# Mutating a helical minibinder against a DUF7674 protein

A surface that mixes acidic side chains with aromatic rings poses two chemical problems at once. The rings offer nonpolar area to cover, but the carboxylates among them are costly to pull out of water unless they receive a hydrogen bond or an opposite charge. The target here, a DUF7674 domain-containing protein from a Gammaproteobacteria bacterium, presents such a site to a 74-residue minibinder. All structures and binding outcomes below are computed predictions, and none has been measured.

Target sequence: MTLLELYNTCRKRFPELVHKVDEEHKRLWGSVGEEFAYSWFETLAHTLNHEMNHGVDPVELAGLFEYLEETYLTGDEEVKNCIDVGFTESLFWQVPPTKAARYWLLLPNTLKDLYIDFHDTKPA

Starting binder: MSEEIEELKEEFDEVTEEVEELSEGGLDKEAKRDIRMAEANAELAEERINNPKLFKIYLDMVKYYVDEIKKEKQ

Predicted structure:
């Protein structure tokens, strides 16, 4: 899997979420496009953090987390690095531990390992 | 075109050297993440050095994260 494929399949799979992320990315960067994959996935993480802070049902995020784990495992080095550095390192930013805990339970082990490898701890 | 590309390559060399210098200090986790984002976009730029449009986009992304690191080190 390539960055272009990641960008396109994510948009087909999660259109409502992608719309939210596109609007925020346009606000910050002025545009959207496959060439902005790293910043787009960073923006995705921040969008999810905002949703977590507003009490979204963890089950609504499970499909995305599973997709990102599968994509990490099957992707090329650019895709792996995008999910690691772009997305996972920014996840749970400004999410209080008491809120983060219920989403952490649903996070796949691959993504948990990436998070702990960088942050040296769990978000909760 | 070729003169514009040479200027972009010089900027790239300067900014990647700056990334290396910034990474040598003590950094909090936010700055370390921005270093990794800068490095990731630098790799994308290197692999697309023969595509001036994409090279410039990734160079501009590296510059962005360098500026963020500088703010974070303040």
């Amino acid at each position: 899997m390539t960055l272009l494929e990641l960008y396109n399949t994510c948009r087909k799979r999660f259109p409502e979420l992608v719309h939210k992320v596109d609007e925020e990315h346009k606000r910050l960067w002025g545009s959207v496009g496959e060439e902005f994959a790293y910043s787009w996935f960073e923006t995705l993480a921040h969008t999810l953090n905002h949703e977590m802070n507003h009490g979204v049902d963890p089950v609504e995020l499970a499909g995305l987390f599973e997709y990102l784990e599968e994509t990490y495992l099957t992707g090329d080095e650019e895709v792996k690095n995008c999910i690691d550095v772009g997305f996972t390192e920014s996840l749970f930013w400004q999410v209080p531990p008491t809120k983060a805990a219920r989403y952490w339970l649903l996070l796949p082990n691959t993504l948990k390992d990436l998070y702990i490898d960088f942050h040296d701890t769990k978000p909760a | 075109m070729s003169e514009e590309i040479e200027e972009l390559k010089e900027e790239f060399d300067e900014v990647t050297e700056e990334v290396e210098e910034l990474s040598e200090g003590g950094l909090d986790k936010e700055a370390k993440r921005d270093i990794r984002m800068a490095e990731a976009n630098a790799e994308l730029a290197e692999e697309r050095i023969n595509n001036p449009k994409l090279f410039k986009i990734y160079l501009d992304m590296v510059k962005y994260y360098v500026d963020e690191i500088k703010k974070e080190k303040q």

The binder's second helix runs from target Phe118 past Val85 to Tyr38, while its third helix meets target Trp29, Glu35 and Phe36. Each design makes one mutation in the current lead, the best design so far, which is initially the starting binder.

## M37E

M37E, in helix 2, is predicted to impair binding severely and is dropped. Binder Met37 lies against target Tyr38, Glu42, Val85 and Gly86. With glutamate there, the binder has no reliable modelled placement, so new contacts cannot be assigned. The likely cost is burying a negative charge in a largely nonpolar spot, next to another carboxylate.

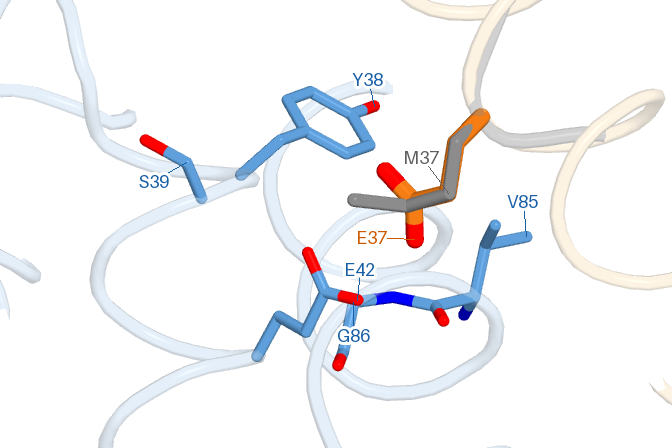
M37E is laid onto the earlier pose, with the old side chain gray, the new one orange, and target Tyr38, Glu42, Val85 and Gly86 blue. The close-ups each come from a single predicted structure, whose polar contacts are dashed; the discussion ignores those that don't recur across predictions.

## E30R

Reversing a charge on helix 2 with E30R leaves predicted binding about the same. Binder Glu30 only grazes target Trp93, whereas arginine rests against it. Arginine often pairs well with aromatic rings, but the added contact brings no evident benefit here, and Glu30 stays.

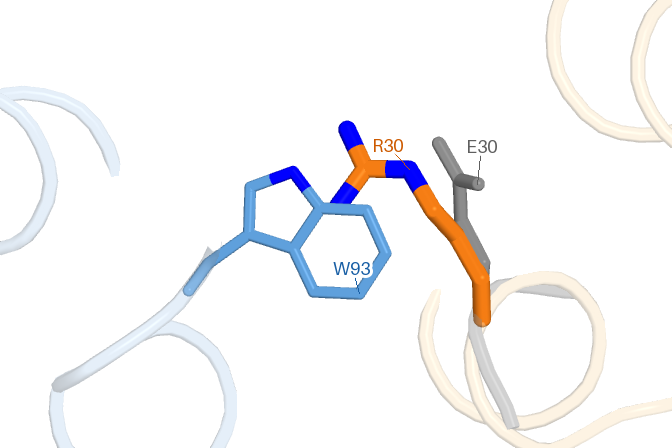
E30R is shown beside target Trp93.

## A40S

Predicted binding is stronger with A40S, in helix 2. Like alanine, serine sits against target Tyr38, and its hydroxyl adds a hydrogen bond to target Asn81. Gaining a polar partner with little extra bulk plausibly helps in this setting. This design becomes the current lead.

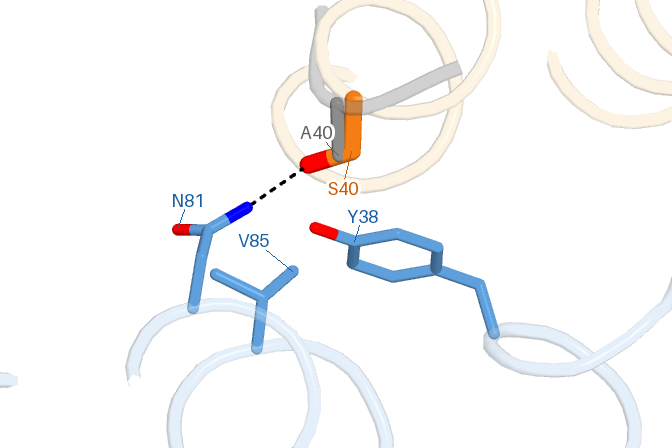
A40S is shown with target Tyr38, Asn81 and Val85.

## E43R

One helical turn along, E43R is predicted to improve binding greatly. Binder Glu43 has no lasting contact with the target, while arginine forms a salt bridge with target Glu78 and a hydrogen bond to Tyr38. Its long side chain and positively charged guanidinium group seem well suited to serving both partners. Arg43 joins Ser40 in the current lead.

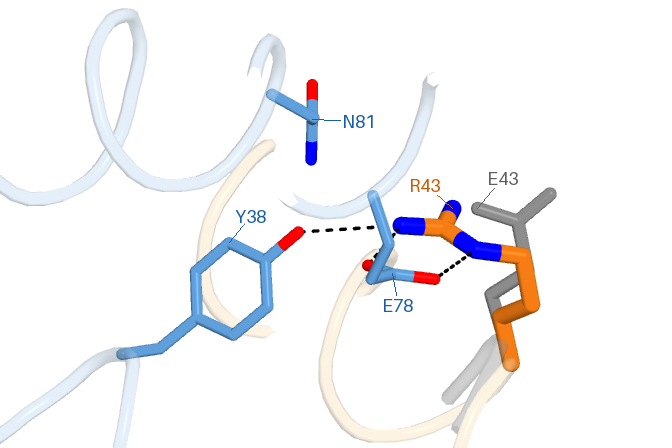
E43R appears with target Tyr38, Glu78 and Asn81.

## R43T

R43T makes predicted binding much weaker. The short threonine loses both links, to target Tyr38 and Glu78. Elsewhere, binder Arg48 picks up a salt bridge to Glu78 and binder Tyr58 bonds to the backbone of target Glu35, but these do not compensate. Reach and charge at position 43 itself appear to matter, and Arg43 is kept.

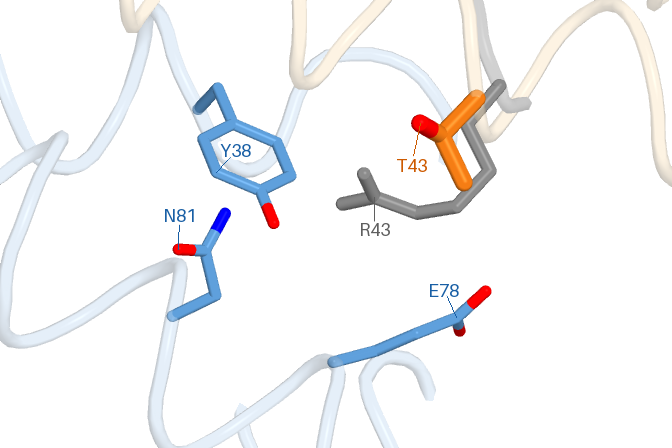
R43T is drawn near target Tyr38, Glu78 and Asn81.

## E30K

With E30K, predicted binding is essentially unchanged. In the current lead, binder Glu30 rests against target Trp93, which lysine only brushes. Since neither arginine nor lysine makes a difference, charge at this position seems unimportant. Glu30 remains.

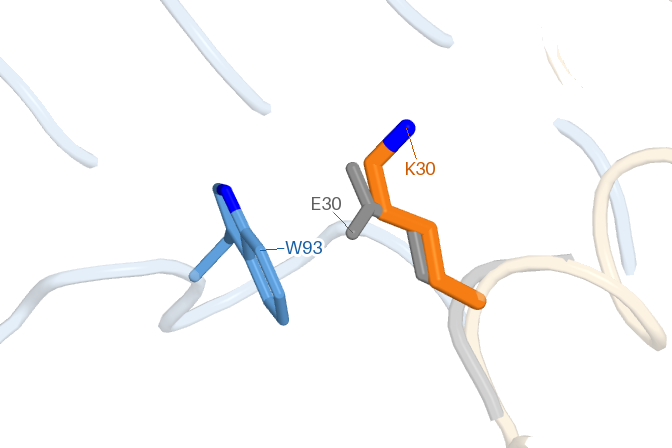
E30K is shown next to target Trp93.

## S40N

S40N is predicted to impair binding sharply, so serine stays. Asparagine still touches target Tyr38 and bonds to Asn81, but the surrounding contacts shift. Binder Lys29, Met37 and Leu44 lose their packing against target Phe118, Gly86 and Glu78, respectively, while binder Leu54 and Tyr58 gain contacts with target Glu35. The larger side chain may be wedging helix 2 away from the surface.

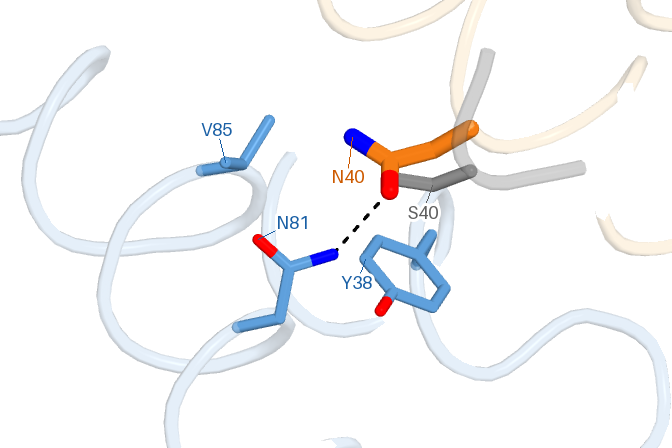
S40N appears among target Tyr38, Asn81 and Val85.

## S40Y

Predicted binding is far weaker with S40Y, which is discarded. Binder Ser40 fits against target Tyr38 and Asn81, whereas the tyrosine design yields no trustworthy arrangement of the complex. Together with the asparagine result, this suggests that position 40 has room only for a small residue.

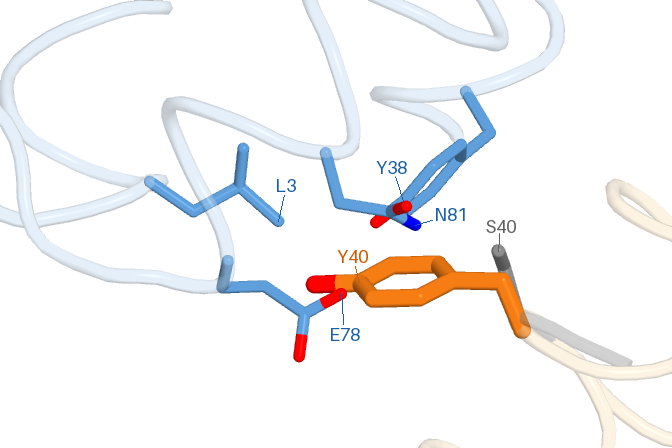
S40Y is laid onto the earlier pose near target Leu3, Tyr38, Glu78 and Asn81.

## K29I

K29I, near the start of helix 2, is predicted to improve binding. Binder Lys29 lies against target Phe118 and His119, bonds to the Phe118 backbone and forms a salt bridge with Asp120. Isoleucine keeps only the packing against Phe118 and His119. Exposed polar interactions compete with water and often contribute little, so a branched hydrocarbon may serve these rings better than a flexible lysine. Ile29 enters the current lead.

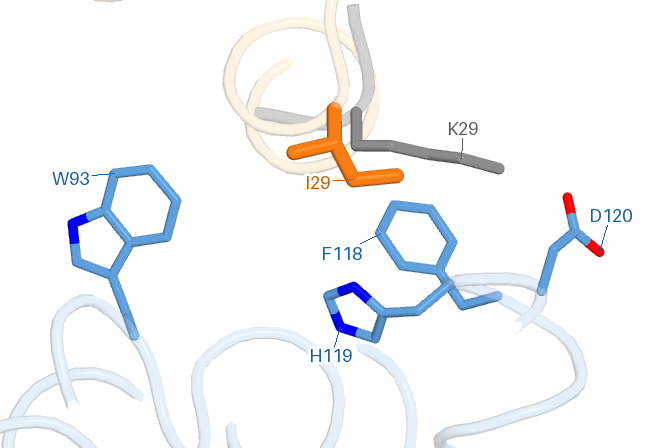
K29I is shown with target Trp93, Phe118, His119 and Asp120.

## L54R

In helix 3, L54R greatly weakens predicted binding. Binder Leu54 touches target Glu35, but the arginine design docks differently, with Arg54 packing against target Glu89 and forming a salt bridge to it. On such an acidic surface, a new positive charge may favor a competing, poorer arrangement. Leu54 is retained.

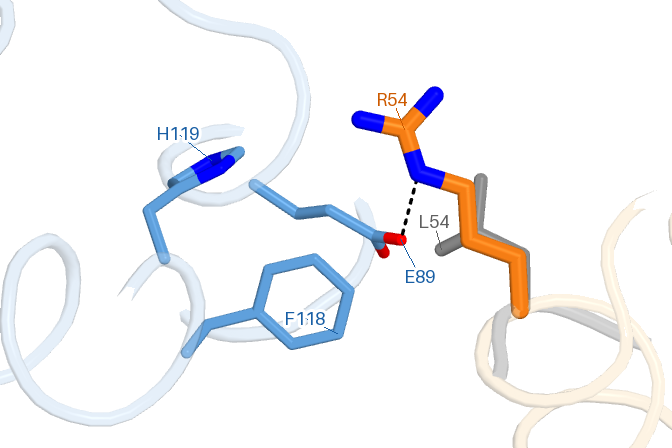
L54R is shown with the old binder laid onto the new pose, beside target Glu89, Phe118 and His119.

## M37F

A large loss of predicted binding follows M37F. Phenylalanine keeps methionine's target neighbors, Tyr38, Glu42, Val85 and Gly86, and adds Glu89. Meanwhile binder Arg33 loses its packing against target Ser90, binder Asp34 is no longer near target Glu42, and binder Tyr58 gains a bond to the target's Glu35 backbone. The rigid ring probably forces adjustments that flexible methionine avoids, and Met37 stays.

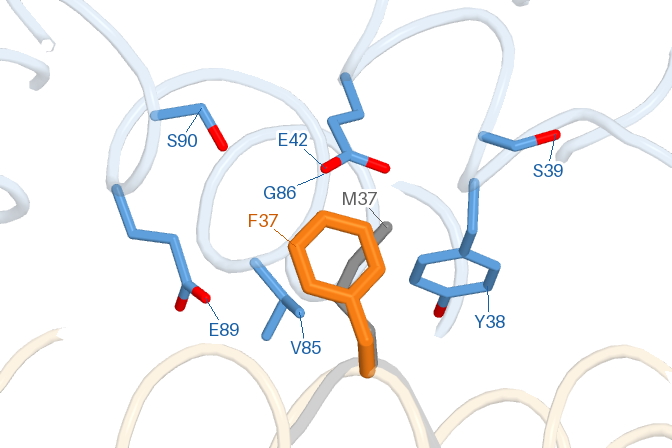
M37F is drawn among target Tyr38, Glu42, Val85, Gly86, Glu89 and Ser90.

## E39Q

E39Q has no appreciable effect on predicted binding and is not adopted. Neither glutamate nor glutamine at this helix 2 position makes a persistent contact with the target. Removing a negative charge does not automatically help, even against an acidic partner.

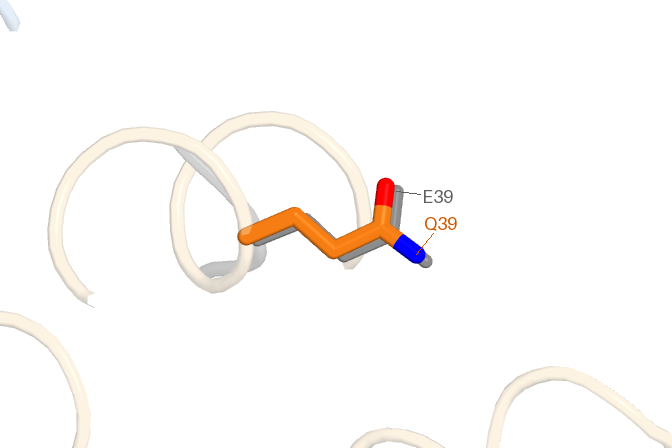
E39Q is shown with no target residue close enough to draw.

## N41D

N41D, also in helix 2, is predicted to impair binding heavily. Binder Asn41 only skims target Tyr38, and the aspartate design cannot be placed with confidence. That slight contact does not explain the loss, though a charge may be poorly tolerated so near the interface. The current lead keeps Asn41.

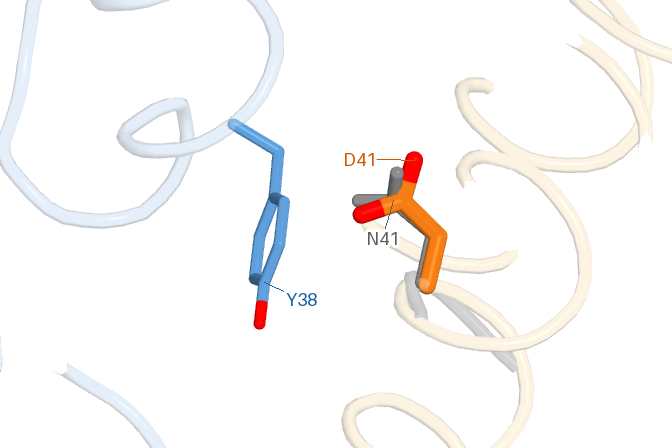
N41D is laid onto the earlier pose beside target Tyr38.

## R33P

Predicted binding becomes much weaker with R33P, and the mutation is rejected. Binder Arg33 lies across target Glu89, Ser90 and Phe118, while no dependable complex emerges with proline. Proline removes that long side chain and lacks the backbone NH that a helix uses for hydrogen bonding, so lost contacts and distortion of helix 2 could both contribute.

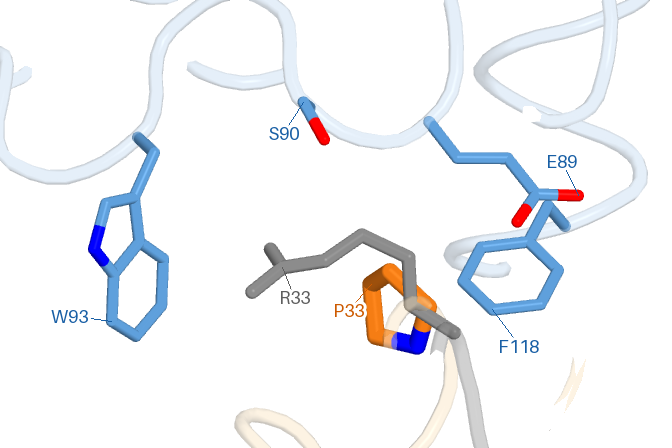
R33P appears with target Glu89, Ser90, Trp93 and Phe118.

## M61Q

M61Q, in helix 3, gives stronger predicted binding. Glutamine preserves methionine's contacts with target Trp29 and Phe36 and adds a hydrogen bond to the backbone of Glu35. Binder Tyr65 also comes to rest against target Trp29. Loops often leave backbone groups available, and glutamine, similar in length to methionine, seems able to satisfy one without sacrificing fit. Gln61 is carried forward.

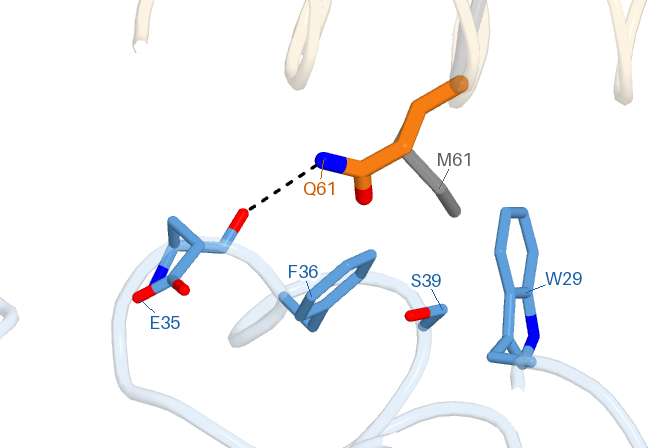
M61Q is shown with target Trp29, Glu35, Phe36 and Ser39.

## K63Q

Predicted binding holds steady with K63Q. Neither side chain at this helix 3 position engages the target consistently, which probably explains the indifference. Lys63 is left in place.

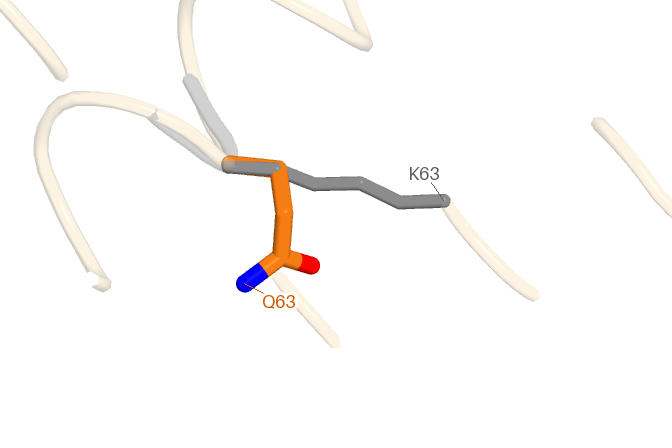
K63Q is shown without target residues, as none lies close enough.

## S40A

Restoring alanine with S40A leaves predicted binding about level, and the current lead keeps serine. Contact with target Tyr38 survives, while the hydrogen bond to Asn81 disappears. Serine was favored earlier, but the binder has since acquired Arg43, Ile29 and Gln61, which may make that bond dispensable. Across all the residues tried here, small size is the more consistent requirement.

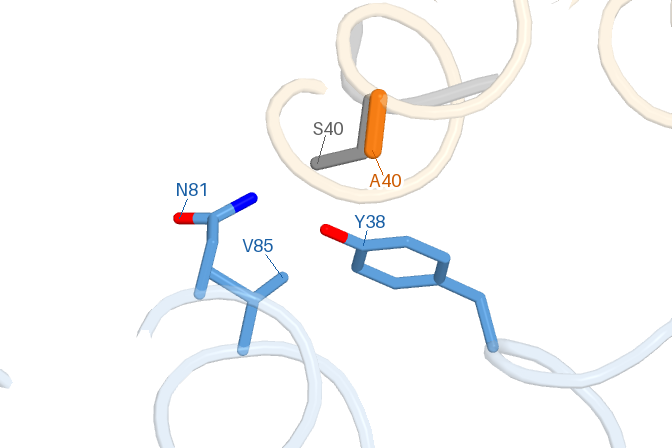
S40A is drawn with target Tyr38, Asn81 and Val85.

## I57F

I57F, in helix 3, is predicted to impair binding greatly and is set aside. Both side chains lie against target Glu35 and Phe36. With phenylalanine, however, binder Gln61 loses its hydrogen bond to the Glu35 backbone, and binder Tyr58 forms one instead. The bulkier ring may change how the helix sits against this loop.

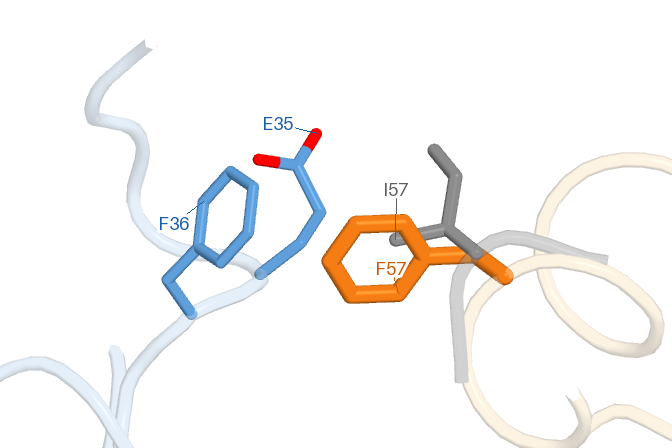
I57F appears beside target Glu35 and Phe36.

## The resulting binder

The best design overall carries K29I, A40S, E43R and M61Q. Its predicted binding is much stronger than that of the starting binder, and its interface is modelled with confidence.

Final binder: MSEEIEELKEEFDEVTEEVEELSEGGLDIEAKRDIRMAESNARLAEERINNPKLFKIYLDQVKYYVDEIKKEKQ

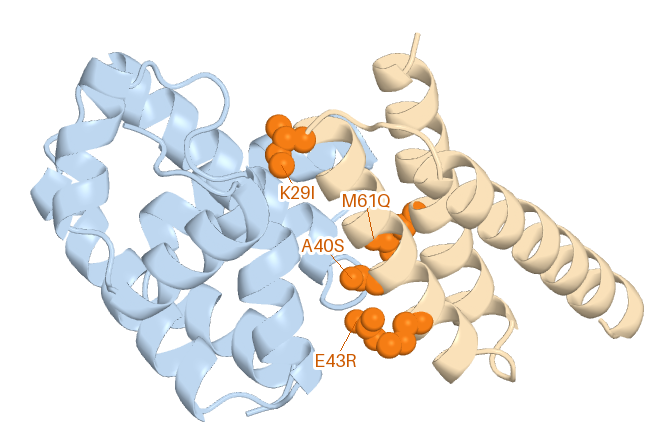
The final complex is shown with the target pale blue, the binder pale orange, and side chains that differ from the start as orange spheres.

## What this target wants from a binder

Along binder helix 2, the predictions favor nonpolar isoleucine at position 29 against target Phe118 and His119, flexible methionine at 37 over target Tyr38 and Val85, and small serine or alanine at 40. Arginine at 43, reaching target Tyr38 and Glu78, gives the largest predicted gain. In the final model, binder Arg33 also pairs with target Glu42, and binder Arg36 with target Asp84 and Glu89, although no mutation isolates the value of those charges.

Along helix 3, the predictions favor leucine at 54, isoleucine at 57 and glutamine at 61, which combines packing against target Trp29 and Phe36 with a bond to the loop backbone. Binder Tyr64 and Tyr65 also cover Trp29, but are untested.

The predictions disfavor aromatic rings at binder positions 37, 40 and 57, even asparagine at 40, acids at 37 and 41, proline at 33, threonine at 43 and arginine at 54. The charge changes tried at 30, 39 and 63 matter little. Positive charge is expected to help where it meets a target carboxylate while leaving the close fit of both helices intact.